Recognition of a Chishuiella acetyltransferase by a helical minibinder

The target is an acetyltransferase (GNAT) domain-containing protein from Chishuiella, possibly a single domain of it. Its site is a largely hydrophobic patch of strands and loops, with some basic side chains among them.

Target sequence: MIKRISRKNLDLEKYSTCLASAINYRIYAEYWYLDTLVGENWACYVWNDYEAIMPICYAKKLGIKYIIQPIYCQQLGVFHAENFSKEVFHQFEKKLHRNLVRSYHFNEENTVMFSPKGKHRVNQVLDISKSYDETFTSYSRNRRNEVRKAKKSNYKVVKVDKLDNFFRINADYDYLKKDQLEHKLTQSIINLVGLNIINVFEIYTEDEVLLGCQLEMISNNRIYNFAFARNQSEKNQQCSAFIIDFLIEKSSDKNLLFDFEGSMVTSINQFFKGFGTEEKNYTNYSNFSF

Starting binder, 83 residues: MNPVDSFVEYLRRNREKAKAMSVEEFLAEFLRSASPEKREFYLEALEFLRLGIHLAKRGDRRLFRILERNFRKEYRRWLRRRQ

The two are predicted to dock like this:
């Protein structure tokens, strides 16, 4: 009933059809997204003739293959229709548990509906299908004031198709340089930008000083706050709130859910909440560590 | 007996104890039981030991054999570094 199908043997059309119609669609599960992150090092548990799908990604260490959750892949799990049963979900979960799992993330809908084994992690989302004015009203009082003040600073937002400034000012980039993984992830993000999957915005002062770089993804009625790199040489705390508000404003009134890609870092999570978000839990499962 | 064989034999003899203990508790006992010379190698190979204990607790014989092979390669590599 549930079969594991290698990436190489996967019926991509049936896989994509299942994912596109899933109540819990996530861009992270697109086969071209996973191919970009892990190449062919992934497989899929498939129920019947692709009526539900569960992608799983692999790494190898000490000669042993095990399941990982890739960087830039917040949520996976079982992607399914509205009438999907708890009994079939638990069959998928049993299949997962038979593997060595360093980390696997069940999406928010799997978490609420089926309570998979694991620890909760926090995401923040905001329904921006309303007008921008209505959405702005839902921000906290302090956030509204901060955004109003930032709009008076005459910042310039430029959409670009290059990542050189993002990588130059991204504080996390140095740890990625240590491994061959850095080159693959860098090239993967560059390719996604070239395919118009990731949009890149640079924020400048009126005097053309770079303040930060914001990356976003939009797919299937969901907009993702993918990454933000702040220029550490410049003290401007308003830049982060300004650019998120910019993304919300440009995408308001367009049947979209804004996904903040929430953080377990308390201060970052509190920052997102200022936009009037709804907190959602997803689940991390692990059954071993090195 | 070489360090890899000693670890494998220790796991075989102590399977019930391993099931009753955390990986870290079992590892600590194993390291205390090791000769000082073997312990020198084990302290540089902790990831192999932890994964070996995990696989033994799960009963994953196939994966354990794969790990054992790679652990022997690591021991041979360690020996060459010390020459």
């Amino acid at each position: 009933m549930i079969k594991r199908i290698s990436r190489k043997n996967l019926d991509l059309e049936k896989y994509s059809t299942c994912l596109a119609s899933a109540i819990n669609y996530r861009i992270y599960a697109e086969y071209w997204y996973l191919d970009t992150l892990v190449g062919e090092n992934w497989a899929c548990y498939v129920w019947n003739d692709y009526e539900a799908i569960m992608p799983i990604c692999y790494a190898k260490k000490l000669g042993i293959k095990y399941i990982i959750q890739p960087i830039y892949c917040q949520q996976l799990g079982v992607f399914h229709a509205e009438n999907f049963s708890k009994e079939v979900f638990h069959q998928f979960e049993k299949k997962l548990h038979r593997n060595l799992v360093r980390s696997y993330h069940f999406n928010e809908e799997n978490t609420v509906m089926f309570s998979p084994k694991g620890k909760h992690r926090v995401n923040q989302v905001l329904d921006i299908s309303k007008s921008y004015d209505e959405t702005f009203t839902s921000y906290s009082r302090n956030r509204r004031n901060e955004v109003r003040k930032a709009k008076k600073s005459n910042y310039k937002v430029v959409k670009v198709d290059k990542l050189d400034n993002f990588f130059r000012i991204n504080a996390d980039y140095d740890y990625l340089k240590k491994d061959q993984l850095e080159h693959k992830l860098t090239q993967s993000i560059i390719n996604l930008v070239g395919l118009n999957i990731i949009n890149v915005f640079e924020i400048y002062t009126e005097d053309e000083v770079l303040l930060g770089c914001q990356l976003e993804m939009i797919s299937n009625n969901r907009i993702y706050n993918f990454a933000f790199a702040r220029n550490q040489s410049e003290k401007n705390q308003q830049c982060s709130a300004f650019i998120i508000d910019f993304l919300i404003e440009k995408s308001s009134d367009k049947n979209l859910l804004f996904d903040f890609e929430g953080s377990m870092v308390t201060s970052i999570n509190q920052f997102f909440k200022g936009f009037g978000t709804e907190e959602k839990n997803y689940t991390n499962y692990s059954n071993f560590s090195f | 007996m070489n360090p890899v064989d000693s670890f494998v034999e220790y796991l075989r003899r102590n399977r019930e104890k391993a099931k009753a203990m955390s990986v870290e508790e079992f590892l600590a006992e194993f390291l205390r039981s090791a000769s000082p010379e073997k312990r020198e190698f084990y302290l540089e190979a902790l990831e192999f030991l932890r994964l070996g204990i995990h696989l033994a607790k799960r009963g994953d014989r196939r994966l354990f054999r794969i790990l054992e092979r790679n652990f022997r390669k690591e021991y041979r590599r360690w020996l060459r570094r010390r020459q």

The binder meets the site with its third and fourth helices, which cover the target's Leu62, Ile64, Leu100, Phe288 and Phe290, while binder Glu47 forms a salt bridge with target Lys61. All structures and outcomes here are computed predictions, untested by experiment. Each mutant is made from the best design so far, called the reference, and compared with it.

The L55I and R58K double mutant is predicted to lose much of its affinity. Both new side chains still touch target Leu100, but the hydrogen bond from position 58 moves from the backbone of target Arg98 to that of His97. Binder Arg50 also leaves target Phe290, and binder His54 loses its hydrogen bond to the backbone of target Ser289. These conservative swaps seem to unsettle their neighbours, though neither can be blamed alone.

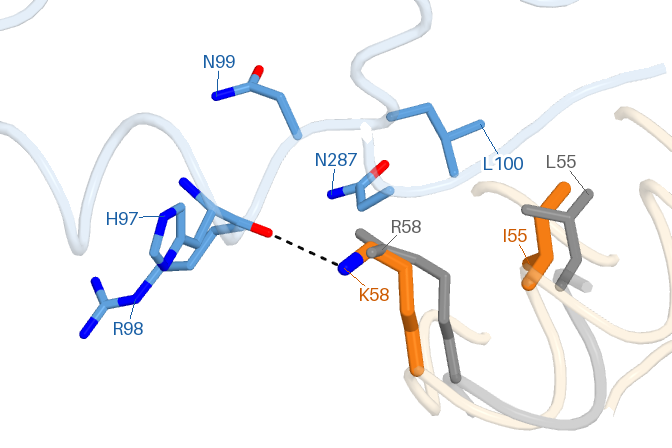
The L55I and R58K swaps near target His97, Arg98 and Leu100, with old side chains gray, new ones orange and target residues blue. The close-ups each come from a single predicted structure, whose polar contacts are dashed; the text follows the consensus of the predictions, so the two can differ.

The R50L mutant is expected to bind far less tightly than the reference. Binder Arg50 lies against target Phe290, which the leucine only grazes. Arginine's long chain and flat, charged tip can both suit an aromatic ring, so a more hydrophobic residue need not be a better partner.

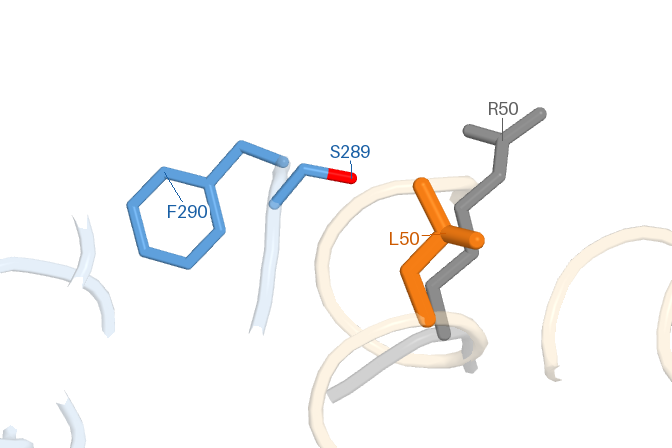
The R50L swap beside target Ser289 and Phe290.

In the prediction, F48E leaves the binder holding the target more tightly. Binder Phe48 touches only target Leu62, whereas the glutamate keeps that contact, lies along target Lys61 and forms a salt bridge with it. The added charge pair plausibly explains the gain. Nearby, binder Leu51 trades target Phe288 for Lys61, and binder Leu55 reaches target Ile64. This mutant becomes the reference.

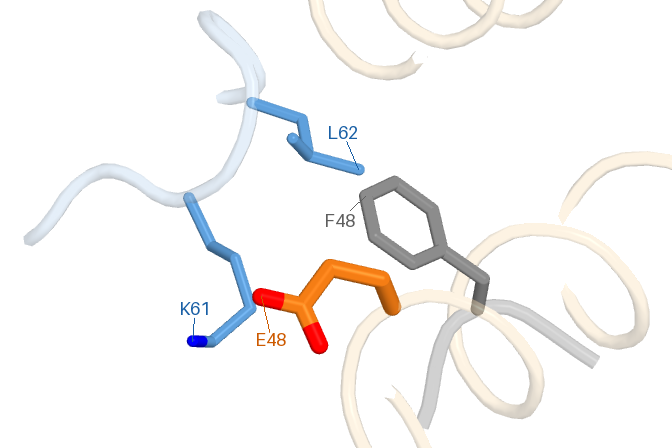
The F48E swap beside target Lys61 and Leu62.

L55T is predicted to impair binding severely. Binder Leu55 rests on target Ile64, but the shorter, more polar threonine finds no lasting partner. Although binder Leu51 regains target Phe288, this apparently cannot replace the lost hydrophobic contact.

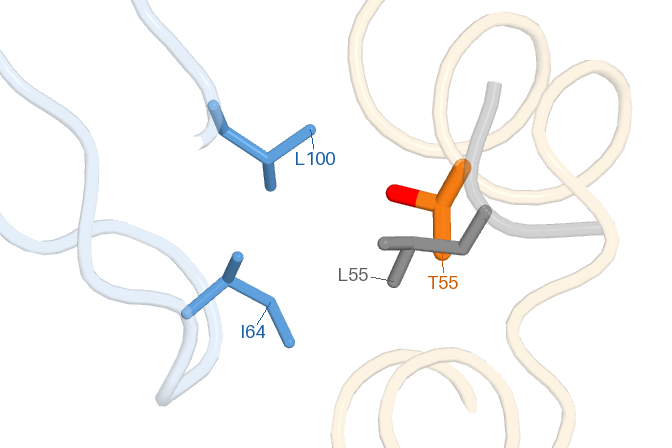
The L55T swap near target Ile64 and Leu100.

The H54Y mutant loses predicted affinity. Like the histidine, the tyrosine touches target Phe288, and it adds a hydrogen bond to the backbone of target Asn287. However, the salt bridge between binder Glu47 and target Lys61 disappears, suggesting that the larger ring is accommodated at a cost elsewhere.

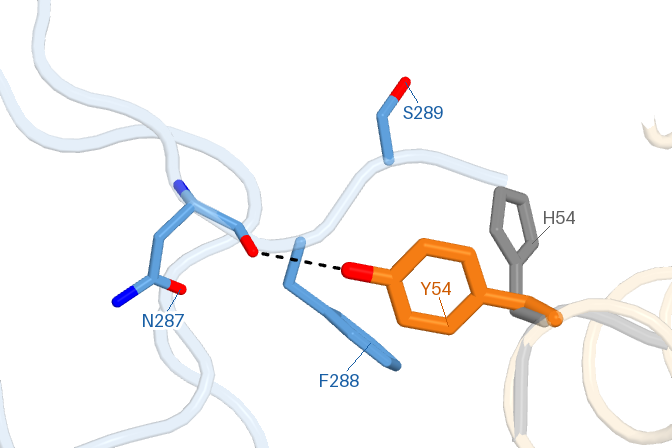
The H54Y swap near target Asn287, Phe288 and Ser289, with the old binder laid onto the new pose.

Combining R50L with L55M is expected to give weaker binding than the reference. Here binder Leu50 does meet target Phe290, and Met55 spans target Ile64 and Leu100, so the contacts do not explain the loss. The penalty is smaller than for R50L alone, but the reference now carries Glu48, so the methionine cannot be credited with a rescue.

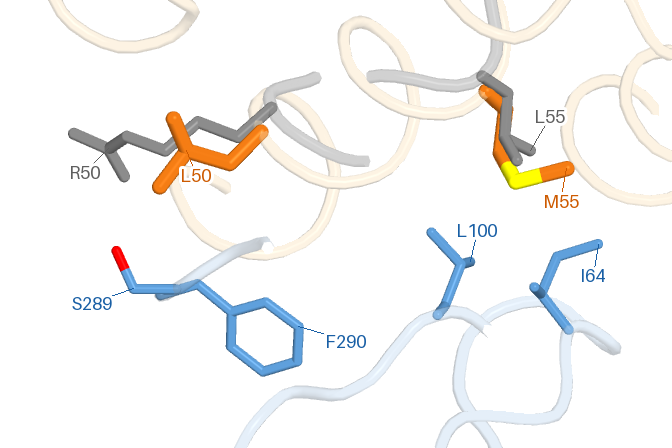
The R50L and L55M swaps near target Ile64, Leu100 and Phe290.

As modelled, F71Y leaves the binder much more weakly bound. Either ring contacts target Leu62, while binder Leu51 loses touch with target Lys61. The added hydroxyl may be unwelcome in nonpolar surroundings, but the contacts hardly account for so large an effect.

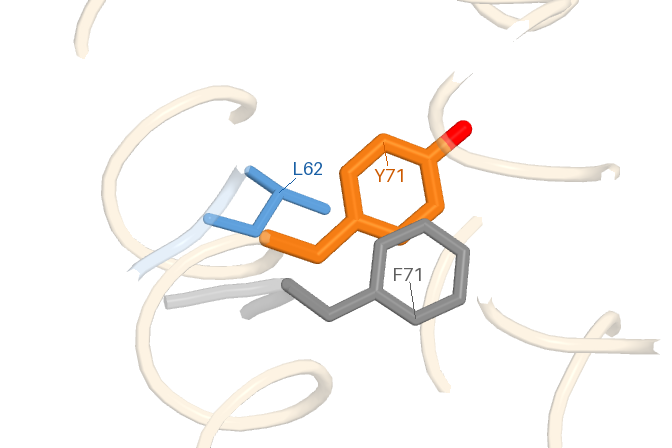
The F71Y swap beside target Leu62.

E47V together with L67A is predicted to impair binding. Binder Val47 still touches target Lys61 and Phe290 but cannot form the glutamate's salt bridge. Ala67 stays against target Leu62 and Ile64 with less bulk, and the binder's Leu55 and Ile66 lose target Ile64 and Gly63, respectively. Lost charge pairing, thinner packing or both could be responsible.

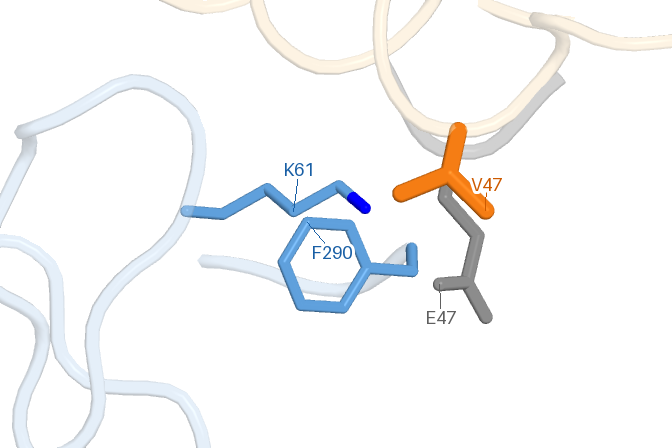
The E47V swap beside target Lys61 and Phe290.

The L63E and N70D mutant suffers a large drop in computed affinity. Binder Glu63 remains on target Ile64. Asp70 remains on target Leu62, though its hydrogen bond shifts from that residue's backbone to target Gly63. Both swaps put a carboxylate against a nonpolar stretch, where shedding water is likely to be costly.

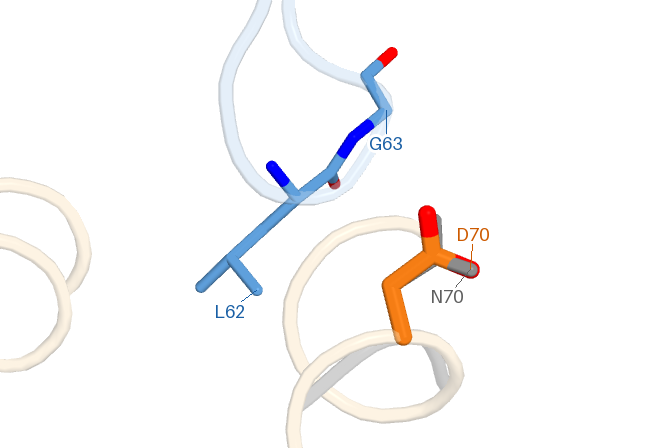
The N70D swap beside target Leu62 and Gly63.

The H54F mutant is expected to bind less tightly than the reference. Phenylalanine preserves the contact with target Phe288, and binder Val23 reaches target Phe290, but binder Glu47 loses both Phe290 and its salt bridge to target Lys61. Since tyrosine breaks the same bridge, a six-membered ring at position 54 seems to fit poorly with the rest of this interface.

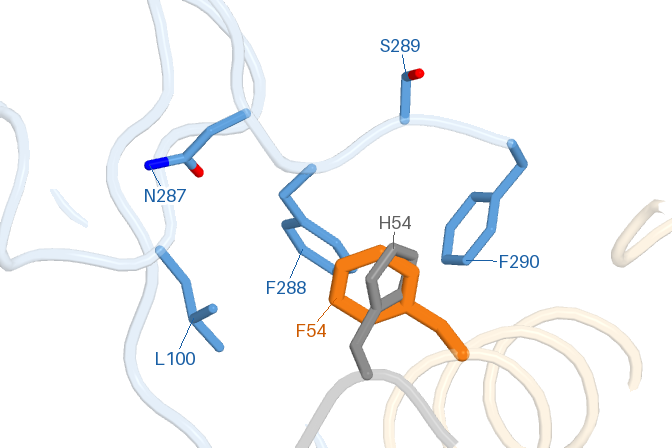
The H54F swap near target Leu100, Phe288 and Phe290.

By prediction, L51E with E74V leaves binding far weaker, and the binder cannot be placed reliably on the target. In the reference, binder Leu51 sits against target Lys61 and Ile64, while Glu74 only brushes target Leu62. A charge at the central position 51 is the likelier cause, although the swaps are not tested separately.

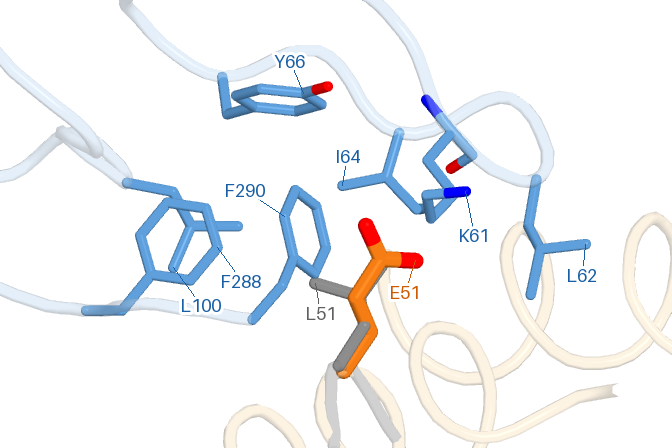
The L51E swap, laid onto the earlier design's pose, near target Lys61, Leu62, Ile64 and Phe288.

L67V makes essentially no difference to predicted binding. Valine keeps the leucine's contacts with target Leu62 and Ile64, so a slightly smaller hydrophobic residue appears sufficient. Binder Glu47 leaves target Lys61 and Phe290 but pairs with target Arg102, which may compensate. The swap is not kept, and the reference still carries only F48E.

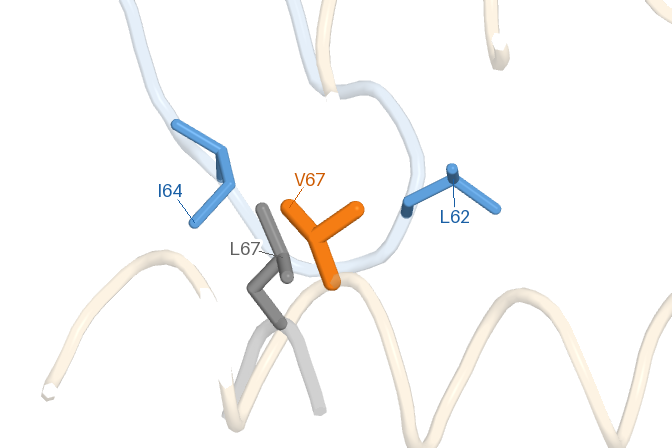
The L67V swap beside target Leu62 and Ile64.

The E47Y and H54M mutant gains predicted affinity. Binder Tyr47 gives up the salt bridge but keeps contact with target Lys61 and Phe290, lies against target Arg102, and forms hydrogen bonds to target Tyr66 and Arg102. Binder Met54 touches target Phe290 as well as Phe288. The binder's Leu51 and Leu55 also reach Phe288, and its Arg58 bonds to the backbone of target Asn287. A polar-tipped ring and a flexible hydrophobic chain seem to fill the site more fully, though the credit belongs to the pair. Both swaps join F48E in the reference.

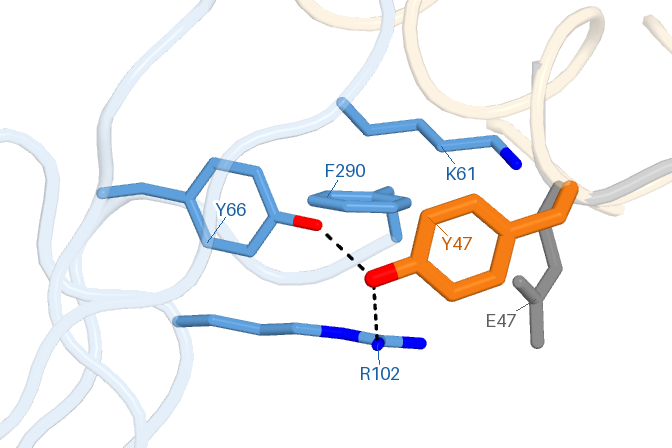
The E47Y swap among target Lys61, Tyr66, Arg102 and Phe290, with the old binder laid onto the new pose.

The L67D mutant is expected to bind much more weakly than this reference, and no dependable bound arrangement emerges. Binder Leu67 covers target Leu62 and Ile64. Given the earlier tolerance of valine, the trouble is probably aspartate's charge against these side chains more than its size.

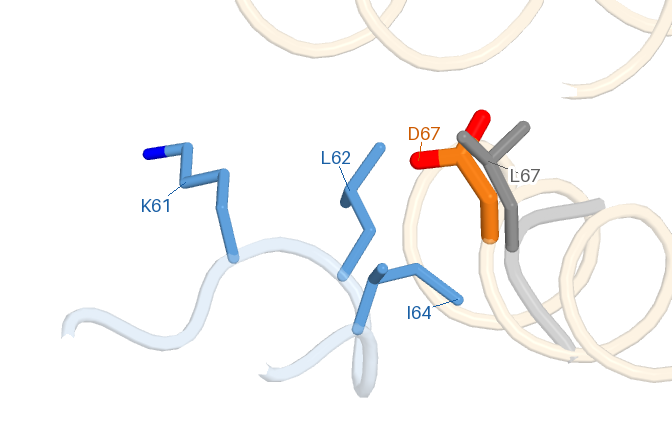
The L67D swap, laid onto the earlier design's pose, near target Lys61, Leu62 and Ile64.

In the calculation, M54H with N70A leaves the binder far less tightly bound, with its position uncertain. The swaps remove the methionine that spans target Phe288 and Phe290 and the asparagine that hydrogen-bonds to the backbone of target Leu62. Histidine serves at position 54 in earlier references, which casts suspicion on N70A, but it may behave differently alongside binder Tyr47.

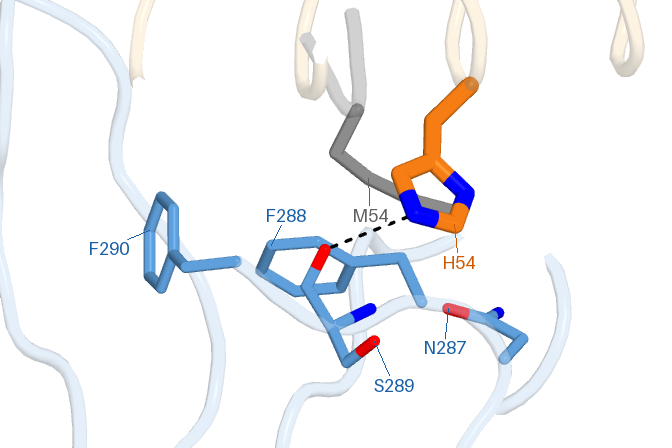
The M54H swap near target Asn287, Phe288 and Phe290.

L51I is predicted to impair binding. Binder Leu51 touches target Lys61, Leu62, Ile64, Phe288 and Phe290. Isoleucine misses Leu62 and Phe288, and binder Met54 loses Phe290. As the two residues are isomers, the position of the branch appears to matter.

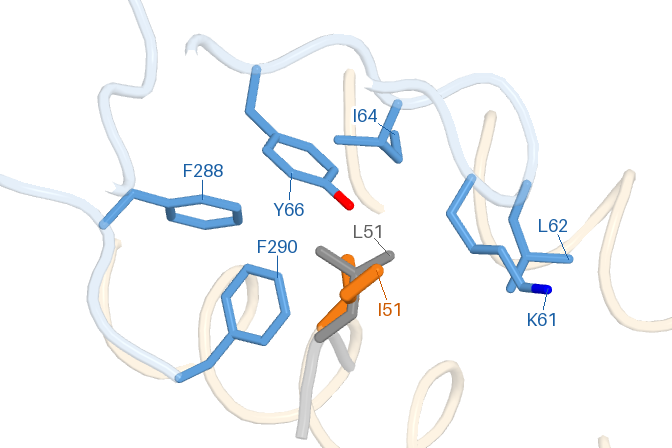
The L51I swap among target Lys61, Leu62, Ile64, Phe288 and Phe290.

The best design overall carries E47Y, F48E and H54M. It is predicted to bind more tightly than the starting binder, and its interface is modelled with confidence.

Final sequence: MNPVDSFVEYLRRNREKAKAMSVEEFLAEFLRSASPEKREFYLEALYELRLGIMLAKRGDRRLFRILERNFRKEYRRWLRRRQ

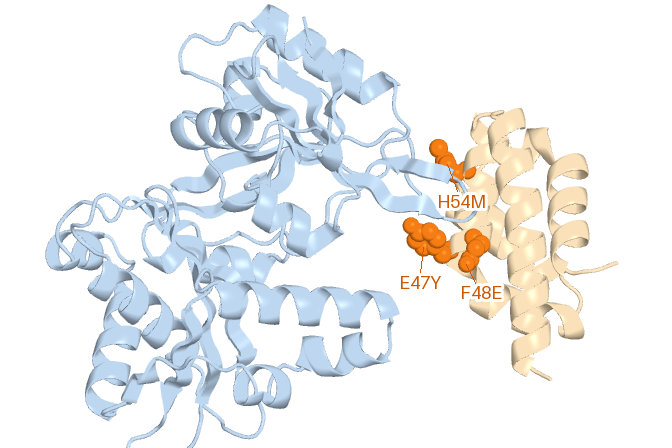
The whole final complex, with the target pale blue, the binder pale orange and the side chains changed by E47Y, F48E and H54M as orange spheres.

For this target, the predictions favor a closely fitted hydrophobic centre. Leucine suits binder position 51, where it links the target's Leu62 and Ile64 with its Phe288 and Phe290. Around it, the preferred binder residues are leucine at 55 and 63, leucine or valine at 67, and phenylalanine at 71. Polar groups are favored where they have specific partners: glutamate at 48 for target Lys61, arginine at 50 for the ring of target Phe290, and probably asparagine at 70 and arginine at 58 for the target's backbone. Tyrosine at 47, reaching target Tyr66 and Arg102, is favored in combination with methionine at 54.

The predictions argue against acidic residues facing the hydrophobic patch, most clearly at binder position 67 and, from paired swaps, at 51, 63 and 70. They also disfavor beta-branched residues at 51 and 55, leucine at 50, phenylalanine or tyrosine at 54, and a hydroxyl on the ring at 71.